# Interface edits in a nanobody against a DUF1659 protein

The target was a DUF1659 domain-containing protein from Bacillota.

Target sequence, possibly a single domain of the protein: MAVTANVKSVGLKIVSNYGEENGKIVKKSKTYSDVKSDATNESIYNTYKLIKNMQEPIGESCTKTIAEELMDVA

Starting nanobody, numbered sequentially and not by an antibody scheme: EVQLVESGGGLVQPGRSLTLSCAASGFTSGISAMGWYRQAPGKQRELVAAIENGAIFYADSVKGRFTISRDNAKNSIYLQMNSLRPEDTALYYCAANYNYRGKDTVYWGQGTQVTVSS

Predicted starting complex, target first:
Amino acid sequence: MAVTANVKSVGLKIVSNYGEENGKIVKKSKTYSDVKSDATNESIYNTYKLIKNMQEPIGESCTKTIAEELMDVA
Amino acid sequence: EVQLVESGGGLVQPGRSLTLSCAASGFTSGISAMGWYRQAPGKQRELVAAIENGAIFYADSVKGRFTISRDNAKNSIYLQMNSLRPEDTALYYCAANYNYRGKDTVYWGQGTQVTVSS
């Protein structure tokens, strides 16, 4: 058995602060998938900066996500 | 100073296509990511598509129907909108991230109206 991993998708996950509700800070995340697998960290971060500055909630974090497909190629 | 001018909006029937254009002018060398946003009456502004070098991002609602592209020589981005639906009706804004001396500023245009109806 030979199990390999291939990158299936790359995405940008943004966690944003929506302010206080009922005495608690509300945070929500949004993931934009289908980023090209060869996208640079700088390009992804620059896109995060565009998105966070166009939205009402406050962008708190930017995460690059990677999903891999595992396959038995034996 | 950077200015963004959108064009290409209009009234079209469902299932038809439109191409939006956005040209950036002024001191454009600091522009990095660019993108399209849309806002329908009474709704929040939402990302449609964004592009930065090889990184391309789409909202789930437009994947497979819309294609963003960029011509760096003209400092322009384009949005090819195929298979248009009534729910795509909105004012479409071009936006650009601009970095100067480590400070980021977002510029946006006045928008171009897209109306999809019979």

All structures and outcomes described here were computed predictions, and none was measured in an experiment.

## Round 1: F57->Y

Variant F57->Y was predicted to lower affinity relative to the starting design, which remained the current lead. F57, in the binder's CDR2, had rested against a largely nonpolar patch formed by target L12, Y32, V35, I44 and T47. The tyrosine variant could not be placed reliably, so the cause was uncertain, but burying its added hydroxyl without a partner may have been costly.

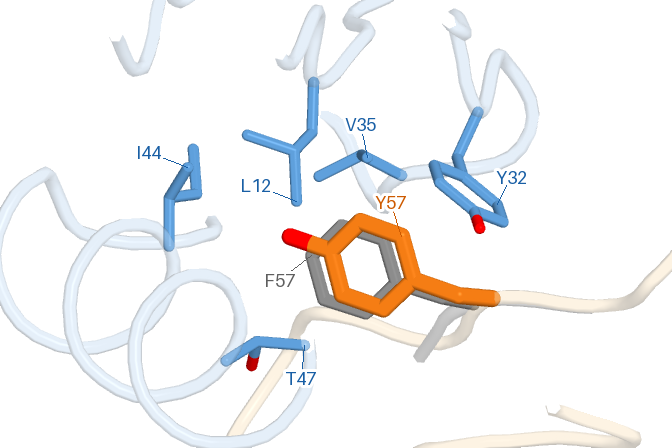
F57->Y beside target L12, Y32, V35, I44 and T47, with the old side chain in gray, the new one in orange and target residues in blue. Only one of the repeated predictions is pictured each time, with dashes for its possible hydrogen bonds; the text follows the consensus of the predictions, so the two can differ.

## Round 2: V106->L

Modelled against the target, V106->L showed little change from the current lead and was not kept. In CDR3, valine had touched target L50, N53 and M54, whereas leucine reached only the last two. Binder N97 gained contact with target K49 while binder W108 lost target M54, suggesting a roughly even trade.

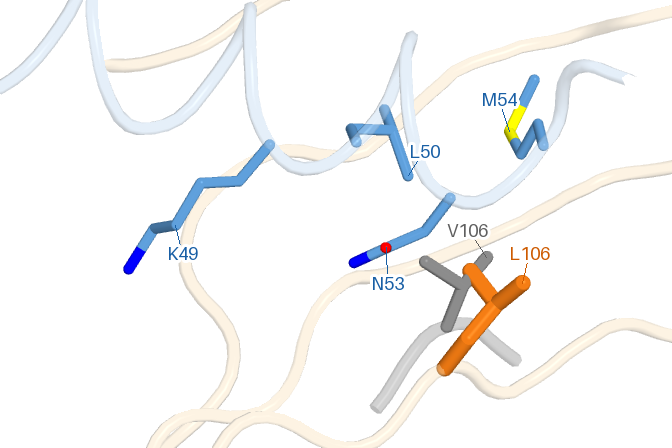
V106->L with target K49, L50, N53 and M54.

## Round 3: A55->E and D104->W

With A55->E and D104->W on the binder, predicted binding fell below that of the current lead. A55 in CDR2 had grazed target A39 and S43, and D104 in CDR3 had formed a salt bridge with target K49. No dependable model of the complex emerged. Tryptophan could not supply that bridge, and glutamate may have been a poor fit, but the two effects were not separated.

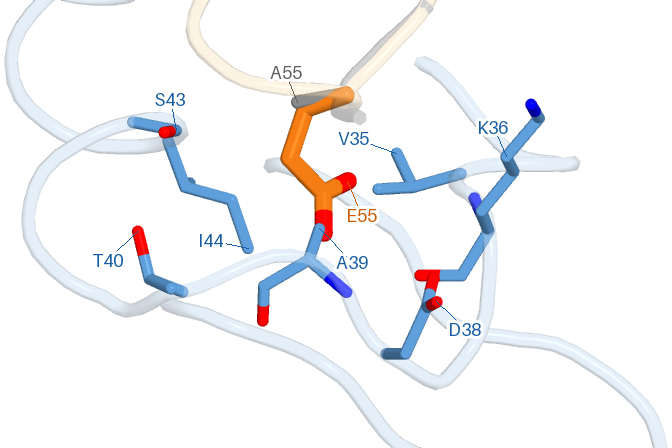
A55->E, laid onto the earlier design's pose, near target V35, A39, S43 and I44.

## Round 4: G35->Q and E52->N

The computed effect of G35->Q with E52->N on binding was unfavorable. G35 in CDR1 had lain just within reach of target L50, while E52 in CDR2 had contacted target S43 and hydrogen-bonded to N46. The variant's placement was uncertain. Either crowding by glutamine or the shorter, uncharged asparagine could have been responsible.

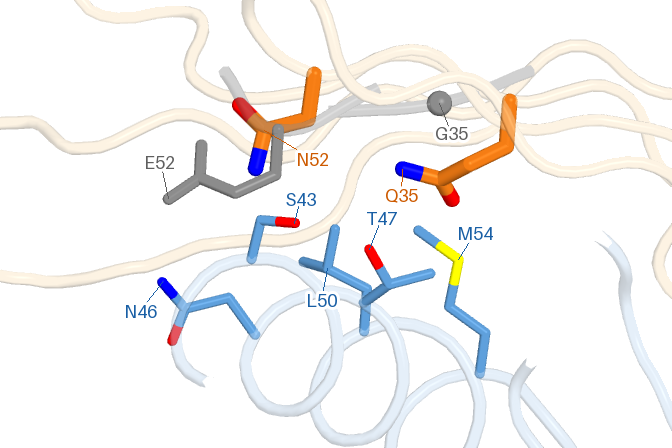
G35->Q and E52->N with target S43, N46, T47, L50 and M54.

## Round 5: S32->R and E52->L

The variant carrying S32->R and E52->L was classed as affinity-lowering in the prediction. Binder S32, in CDR1, and E52 had both met target N46. Leucine could not reproduce the glutamate's hydrogen bond, and arginine brought positive charge toward a helix bearing target K49. Without a trustworthy pose, both explanations remained conjecture.

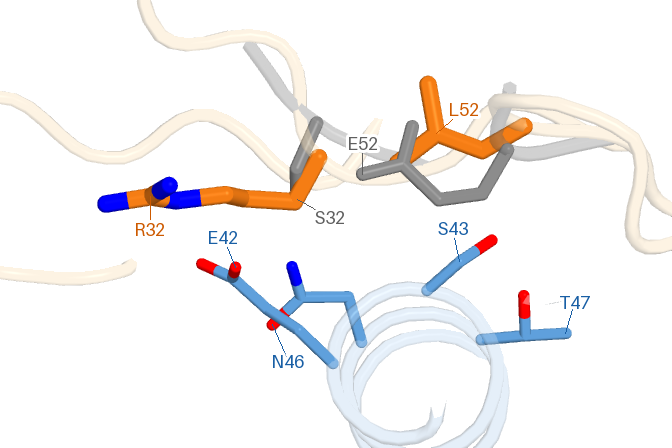
S32->R and E52->L near target E42, S43, N46 and T47.

## Round 6: E52->D and I56->L

The CDR2 pair E52->D and I56->L produced essentially no predicted change from the current lead and was set aside. Aspartate hydrogen-bonded to target S43 and N46, and leucine, like isoleucine, only brushed target D34 and V35. A salt bridge also appeared between binder D60 and target K30. Preserving the character of both side chains seemed to be tolerated, though the added polar contacts brought no evident benefit.

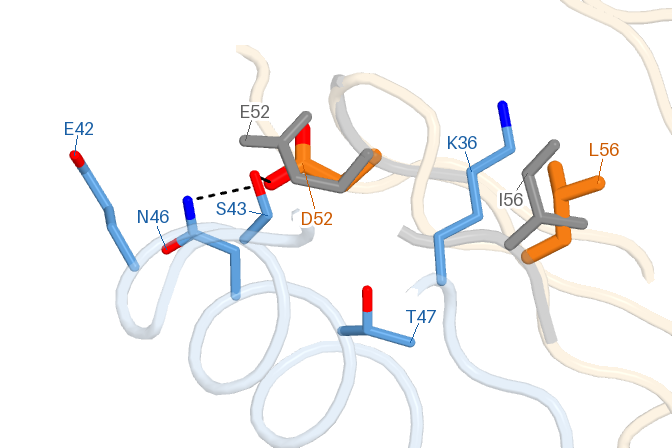
E52->D and I56->L with target K36, E42, S43, N46 and T47.

## Round 7: A50->R

A50->R on the binder sent predicted binding far below that of the current lead. This CDR2 alanine had made only glancing contact with target T47 and L50, and the arginine variant had no well-defined binding arrangement. Light contact need not mean spare room: a long, charged side chain probably could not fit against this uncharged part of the helix.

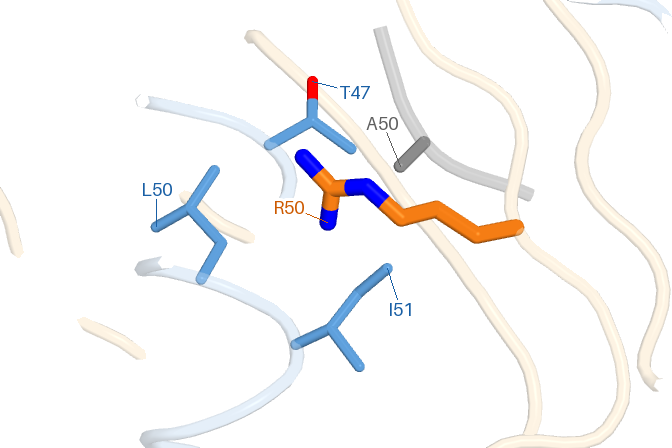
A50->R facing target T47, L50 and I51.

## Round 8: G54->T

The predicted effect of G54->T on binding was favorable, and the variant became the current lead. Glycine in CDR2 had scarcely reached target K36, whereas threonine lay against target D38 and hydrogen-bonded to it. Binder D60 also paired with target K30. A small polar side chain plausibly suited this target loop, and replacing glycine may have steadied CDR2 as well.

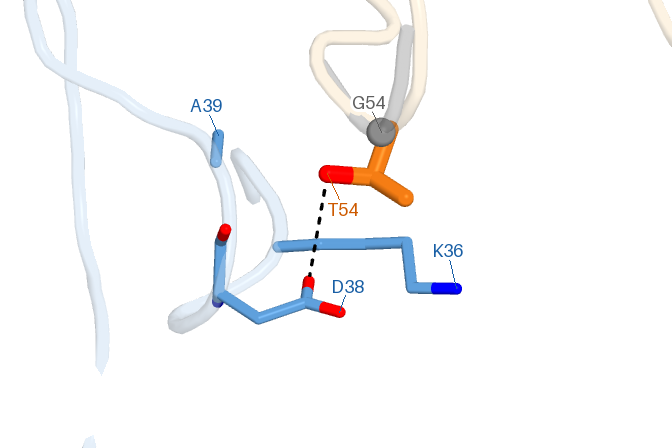
G54->T beside target K36, D38 and A39.

## Round 9: S32->N and N99->E

The variant combining S32->N and N99->E was predicted to enhance affinity, and both edits were carried forward. Asparagine kept the serine's contact with target N46, and position 99 in CDR3 stayed at the fringe of target K49. The two polar links gained in round 8 disappeared, so the contacts did not explain the improvement. Attraction between E99 and target K49 was plausible, but neither edit was tested alone.

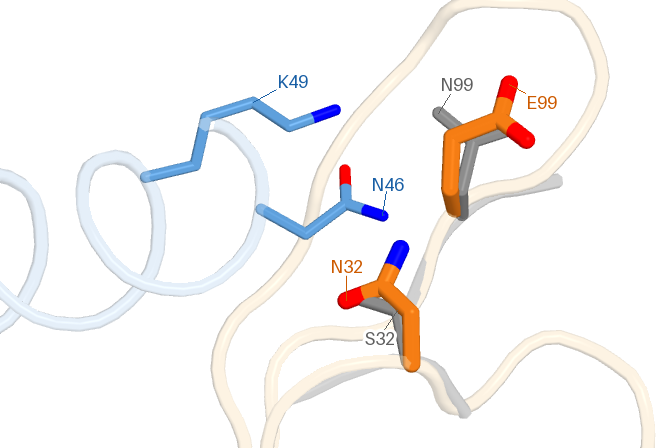
S32->N and N99->E with target N46 and K49.

## Round 10: F57->I

F57->I was a modelled improvement on the current lead and replaced it. Isoleucine retained target L12, Y32 and T47 but released V35 and I44, the latter now met by binder A55. Binder N97 gained contact with target K49 and a hydrogen bond to target N53. Meanwhile, binder E52 lost its hydrogen bond to target N46, and binder V106 lost target L50. A smaller, still nonpolar side chain may have let the surfaces settle together more comfortably.

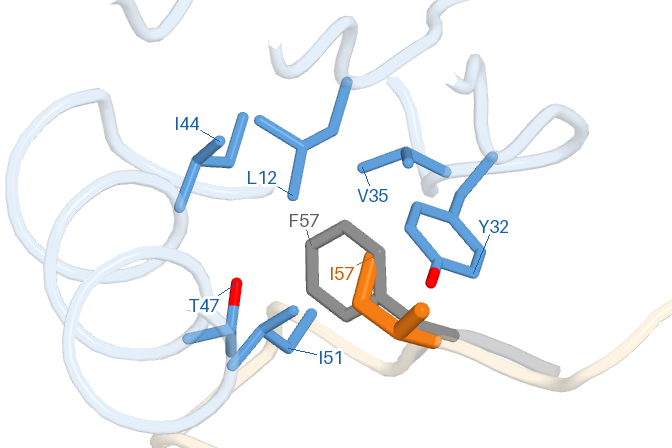
F57->I among target L12, Y32, V35, I44, T47 and I51.

## Round 11: V106->F

With V106->F on the binder, computed binding was down against the current lead. Valine had contacted target N53 and M54, while the ring lay on target K49, L50 and N53. Binder N97 lost its hold on those same residues, including its hydrogen bond. Phenylalanine apparently displaced a useful neighbor, a loss that new contacts from binder Q44 and E52 did not offset.

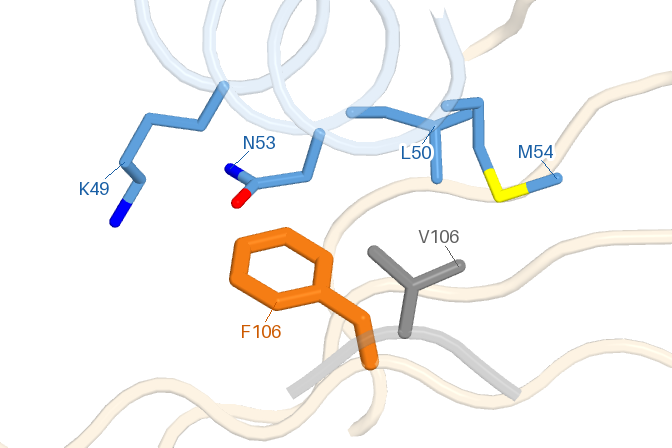
V106->F with target K49, L50, N53 and M54.

## Round 12: A55->I and A95->L

The predicted effect of A55->I with A95->L on binding was strongly unfavorable. Isoleucine added target V35 and A39 to the alanine's contacts with S43 and I44. Leucine in CDR3 still met target M54, but binder R45 no longer packed against that methionine. Binder A33 also lost target N46, and binder N53 lost its hydrogen bond to target S43. Extra bulk at either site may have pushed neighboring residues out of place.

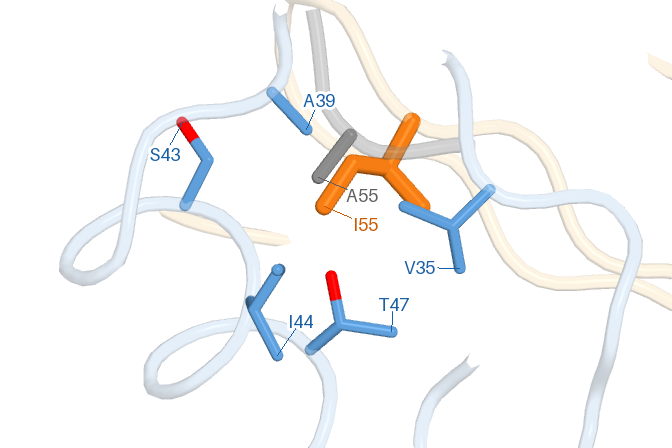
A55->I among target V35, A39, S43, I44 and T47.

## Round 13: M34->L and I57->R

The variant with M34->L and I57->R was predicted to lower affinity sharply. M34 in CDR1 had hardly touched target L50, whereas I57 had sat against target L12, Y32 and T47. Placing a charge in that patch was the likelier problem, although the edits were not isolated and the complex could not be modelled with confidence.

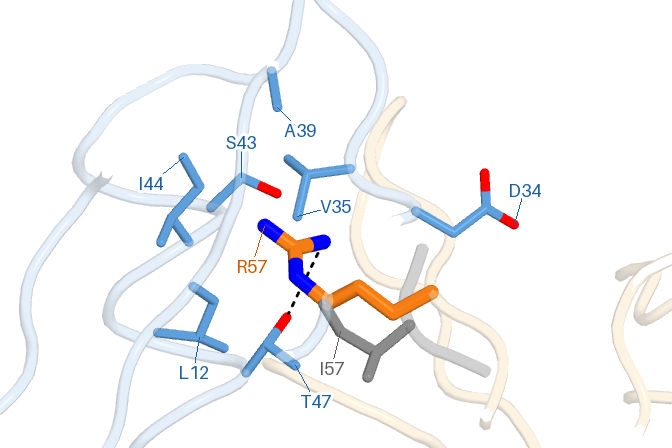
I57->R near target L12, D34, V35, I44 and T47.

## Round 14: N97->L

N97->L was a computed regression from the current lead. At this CDR3 position, leucine preserved the packing against target K49 and L50 but could not hydrogen-bond to target N53. Elsewhere, binder E52 replaced binder N53 as the hydrogen-bond partner of target S43, and binder V106 regained target L50. Since the two side chains were similar in size, the missing amide was a reasonable explanation.

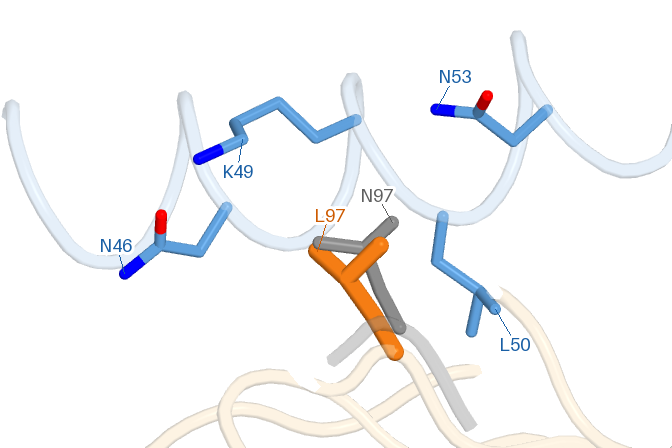
N97->L with target N46, K49, L50 and N53.

## Round 15: N32->D

N32->D on the binder left predicted binding about level with the current lead, so asparagine stayed. Aspartate kept target N46 and formed a salt bridge with target K49, but the bridge that binder E99 made to that lysine in the current lead was lost. One acid seemed simply to substitute for another. New contacts from binder T54 to target A39 and the T40 backbone brought no net gain.

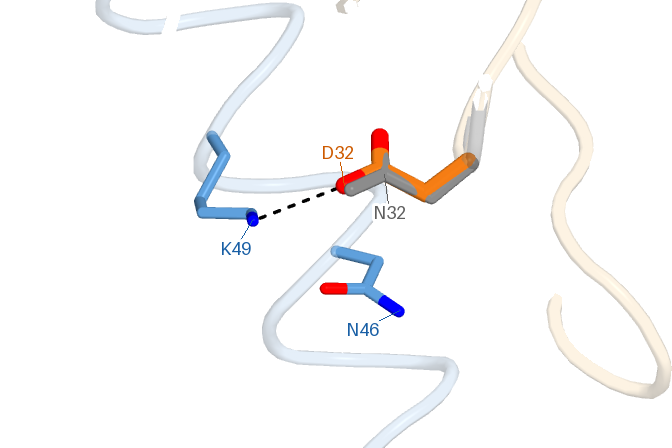
N32->D beside target N46 and K49.

## Round 16: A55->S and N97->L

The modelled effect of A55->S with N97->L on binding was highly unfavorable. Serine touched target S43 and I44 as alanine had, leucine again lacked the hydrogen bond to target N53, and binder I57 exchanged target L12 for I51. Because N97->L alone had cost less, serine appeared to add a penalty in this combination, perhaps by placing a hydroxyl against the target's nonpolar I44.

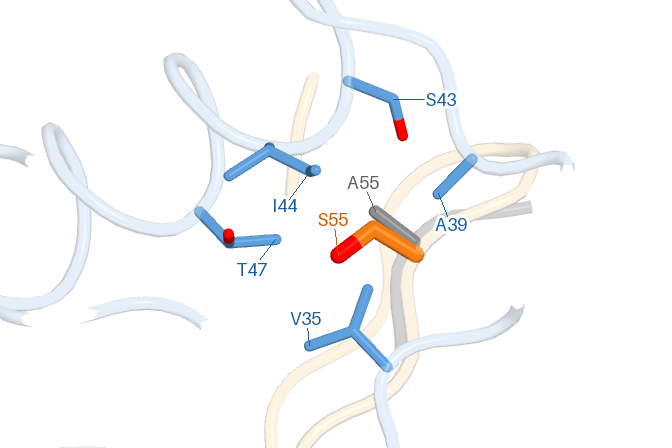
A55->S among target V35, A39, S43, I44 and T47.

## Round 17: N97->W

Variant N97->W was predicted to be strongly affinity-lowering. Tryptophan kept target K49 and L50 and extended to N46, but gave up the hydrogen bond to target N53. Binder N32 and A33 both lost target N46, suggesting that the large ring crowded CDR1 away. Added hydrogen bonds from binder E52 and T54 did not compensate.

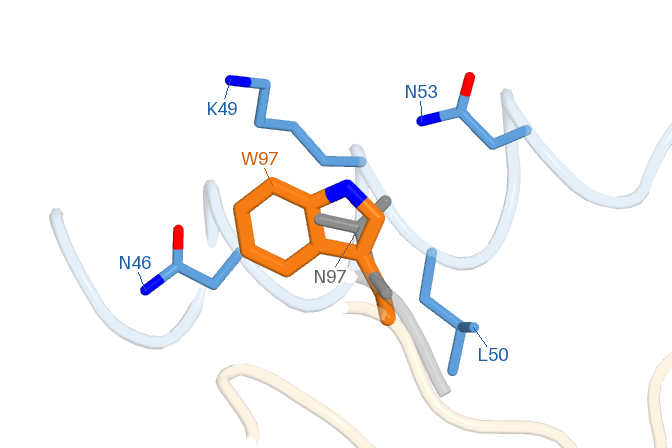
N97->W with target N46, K49, L50 and N53.

## Round 18: T54->G

The reversion T54->G was a predicted step back from the current lead, in agreement with round 8. Threonine by now only skimmed target K36, D38, A39 and T40, and glycine retained faint contact with K36 and A39. Such marginal contacts explained little. With the hydrogen bond to target D38 already absent, threonine's advantage may have come from restricting the flexibility of CDR2.

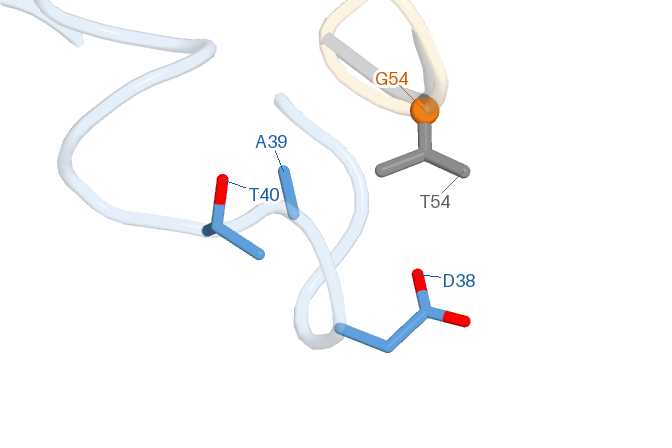
T54->G near target D38, A39 and T40.

## Round 19: D104->L

With D104->L on the binder, predicted binding declined from the current lead. Leucine still lay against target K49 but could not form the aspartate's salt bridge, and binder N97 also lost contact with that lysine. Although binder E52 gained hydrogen bonds to target S43 and N46, the result suggested that packing alone could not replace the negative charge.

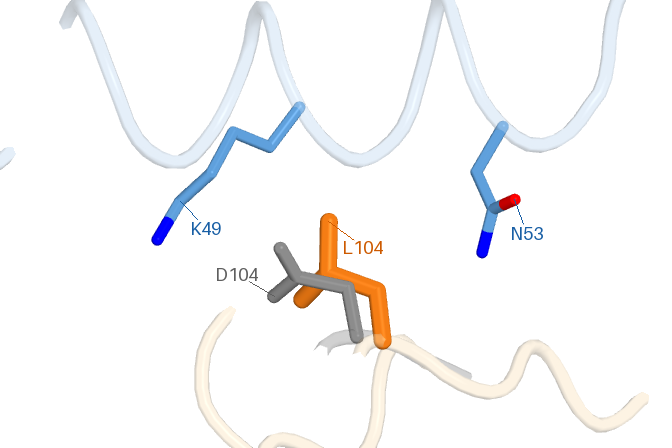
D104->L beside target K49 and N53.

## The final design and the target's preferences

The best design overall was that of round 10, which carried S32->N, G54->T, F57->I and N99->E. Its predicted binding ranked far above that of the start, and its interface was modelled with confidence.

Final sequence: EVQLVESGGGLVQPGRSLTLSCAASGFTSGINAMGWYRQAPGKQRELVAAIENTAIIYADSVKGRFTISRDNAKNSIYLQMNSLRPEDTALYYCAANYEYRGKDTVYWGQGTQVTVSS

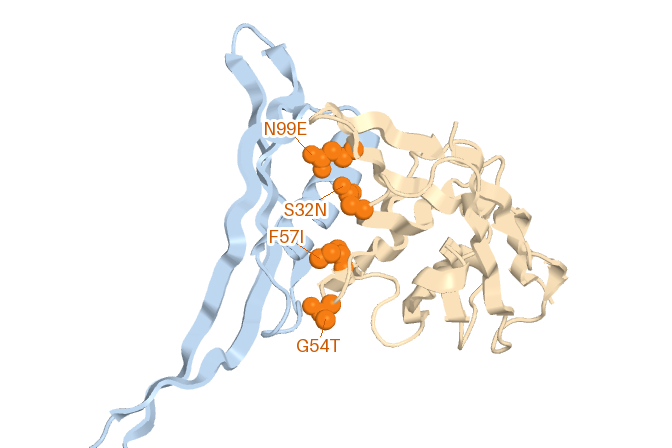
The whole final complex, with the target in pale blue, the binder in pale orange and side chains that differ from the start as orange spheres.

The modelled interface rested on two largely nonpolar regions. Binder L47 and I57 together covered target L12, Y32, T47 and I51, while binder Y37, R45, A95 and V106 surrounded target M54. Along the target helix, binder N32, A33, E52 and N53 engaged the stretch around S43 and N46. Salt bridges joined binder E99 and D104 to target K49, binder D60 to target K30, and binder K63 to target D34, although the framework positions were never varied.

The predictions favored isoleucine at binder position 57 over phenylalanine, and phenylalanine over tyrosine. They preferred threonine to glycine at 54, a hydrogen-bonding asparagine at 97, an acid at 104, and valine or leucine at 106. N32 and E99 were favored as a pair, with no further benefit from an acid at 32. Evidence from paired edits also supported, less directly, an acid at 52 and alanine at 55 and 95.

The predictions disfavored arginine at 50, leucine or tryptophan at 97, phenylalanine at 106 and loss of the charge at 104, while arginine at 57 was suspect on the basis of one paired edit. Overall, they favored compact side chains against the target helix, with polar partners retained for target K49 and N53.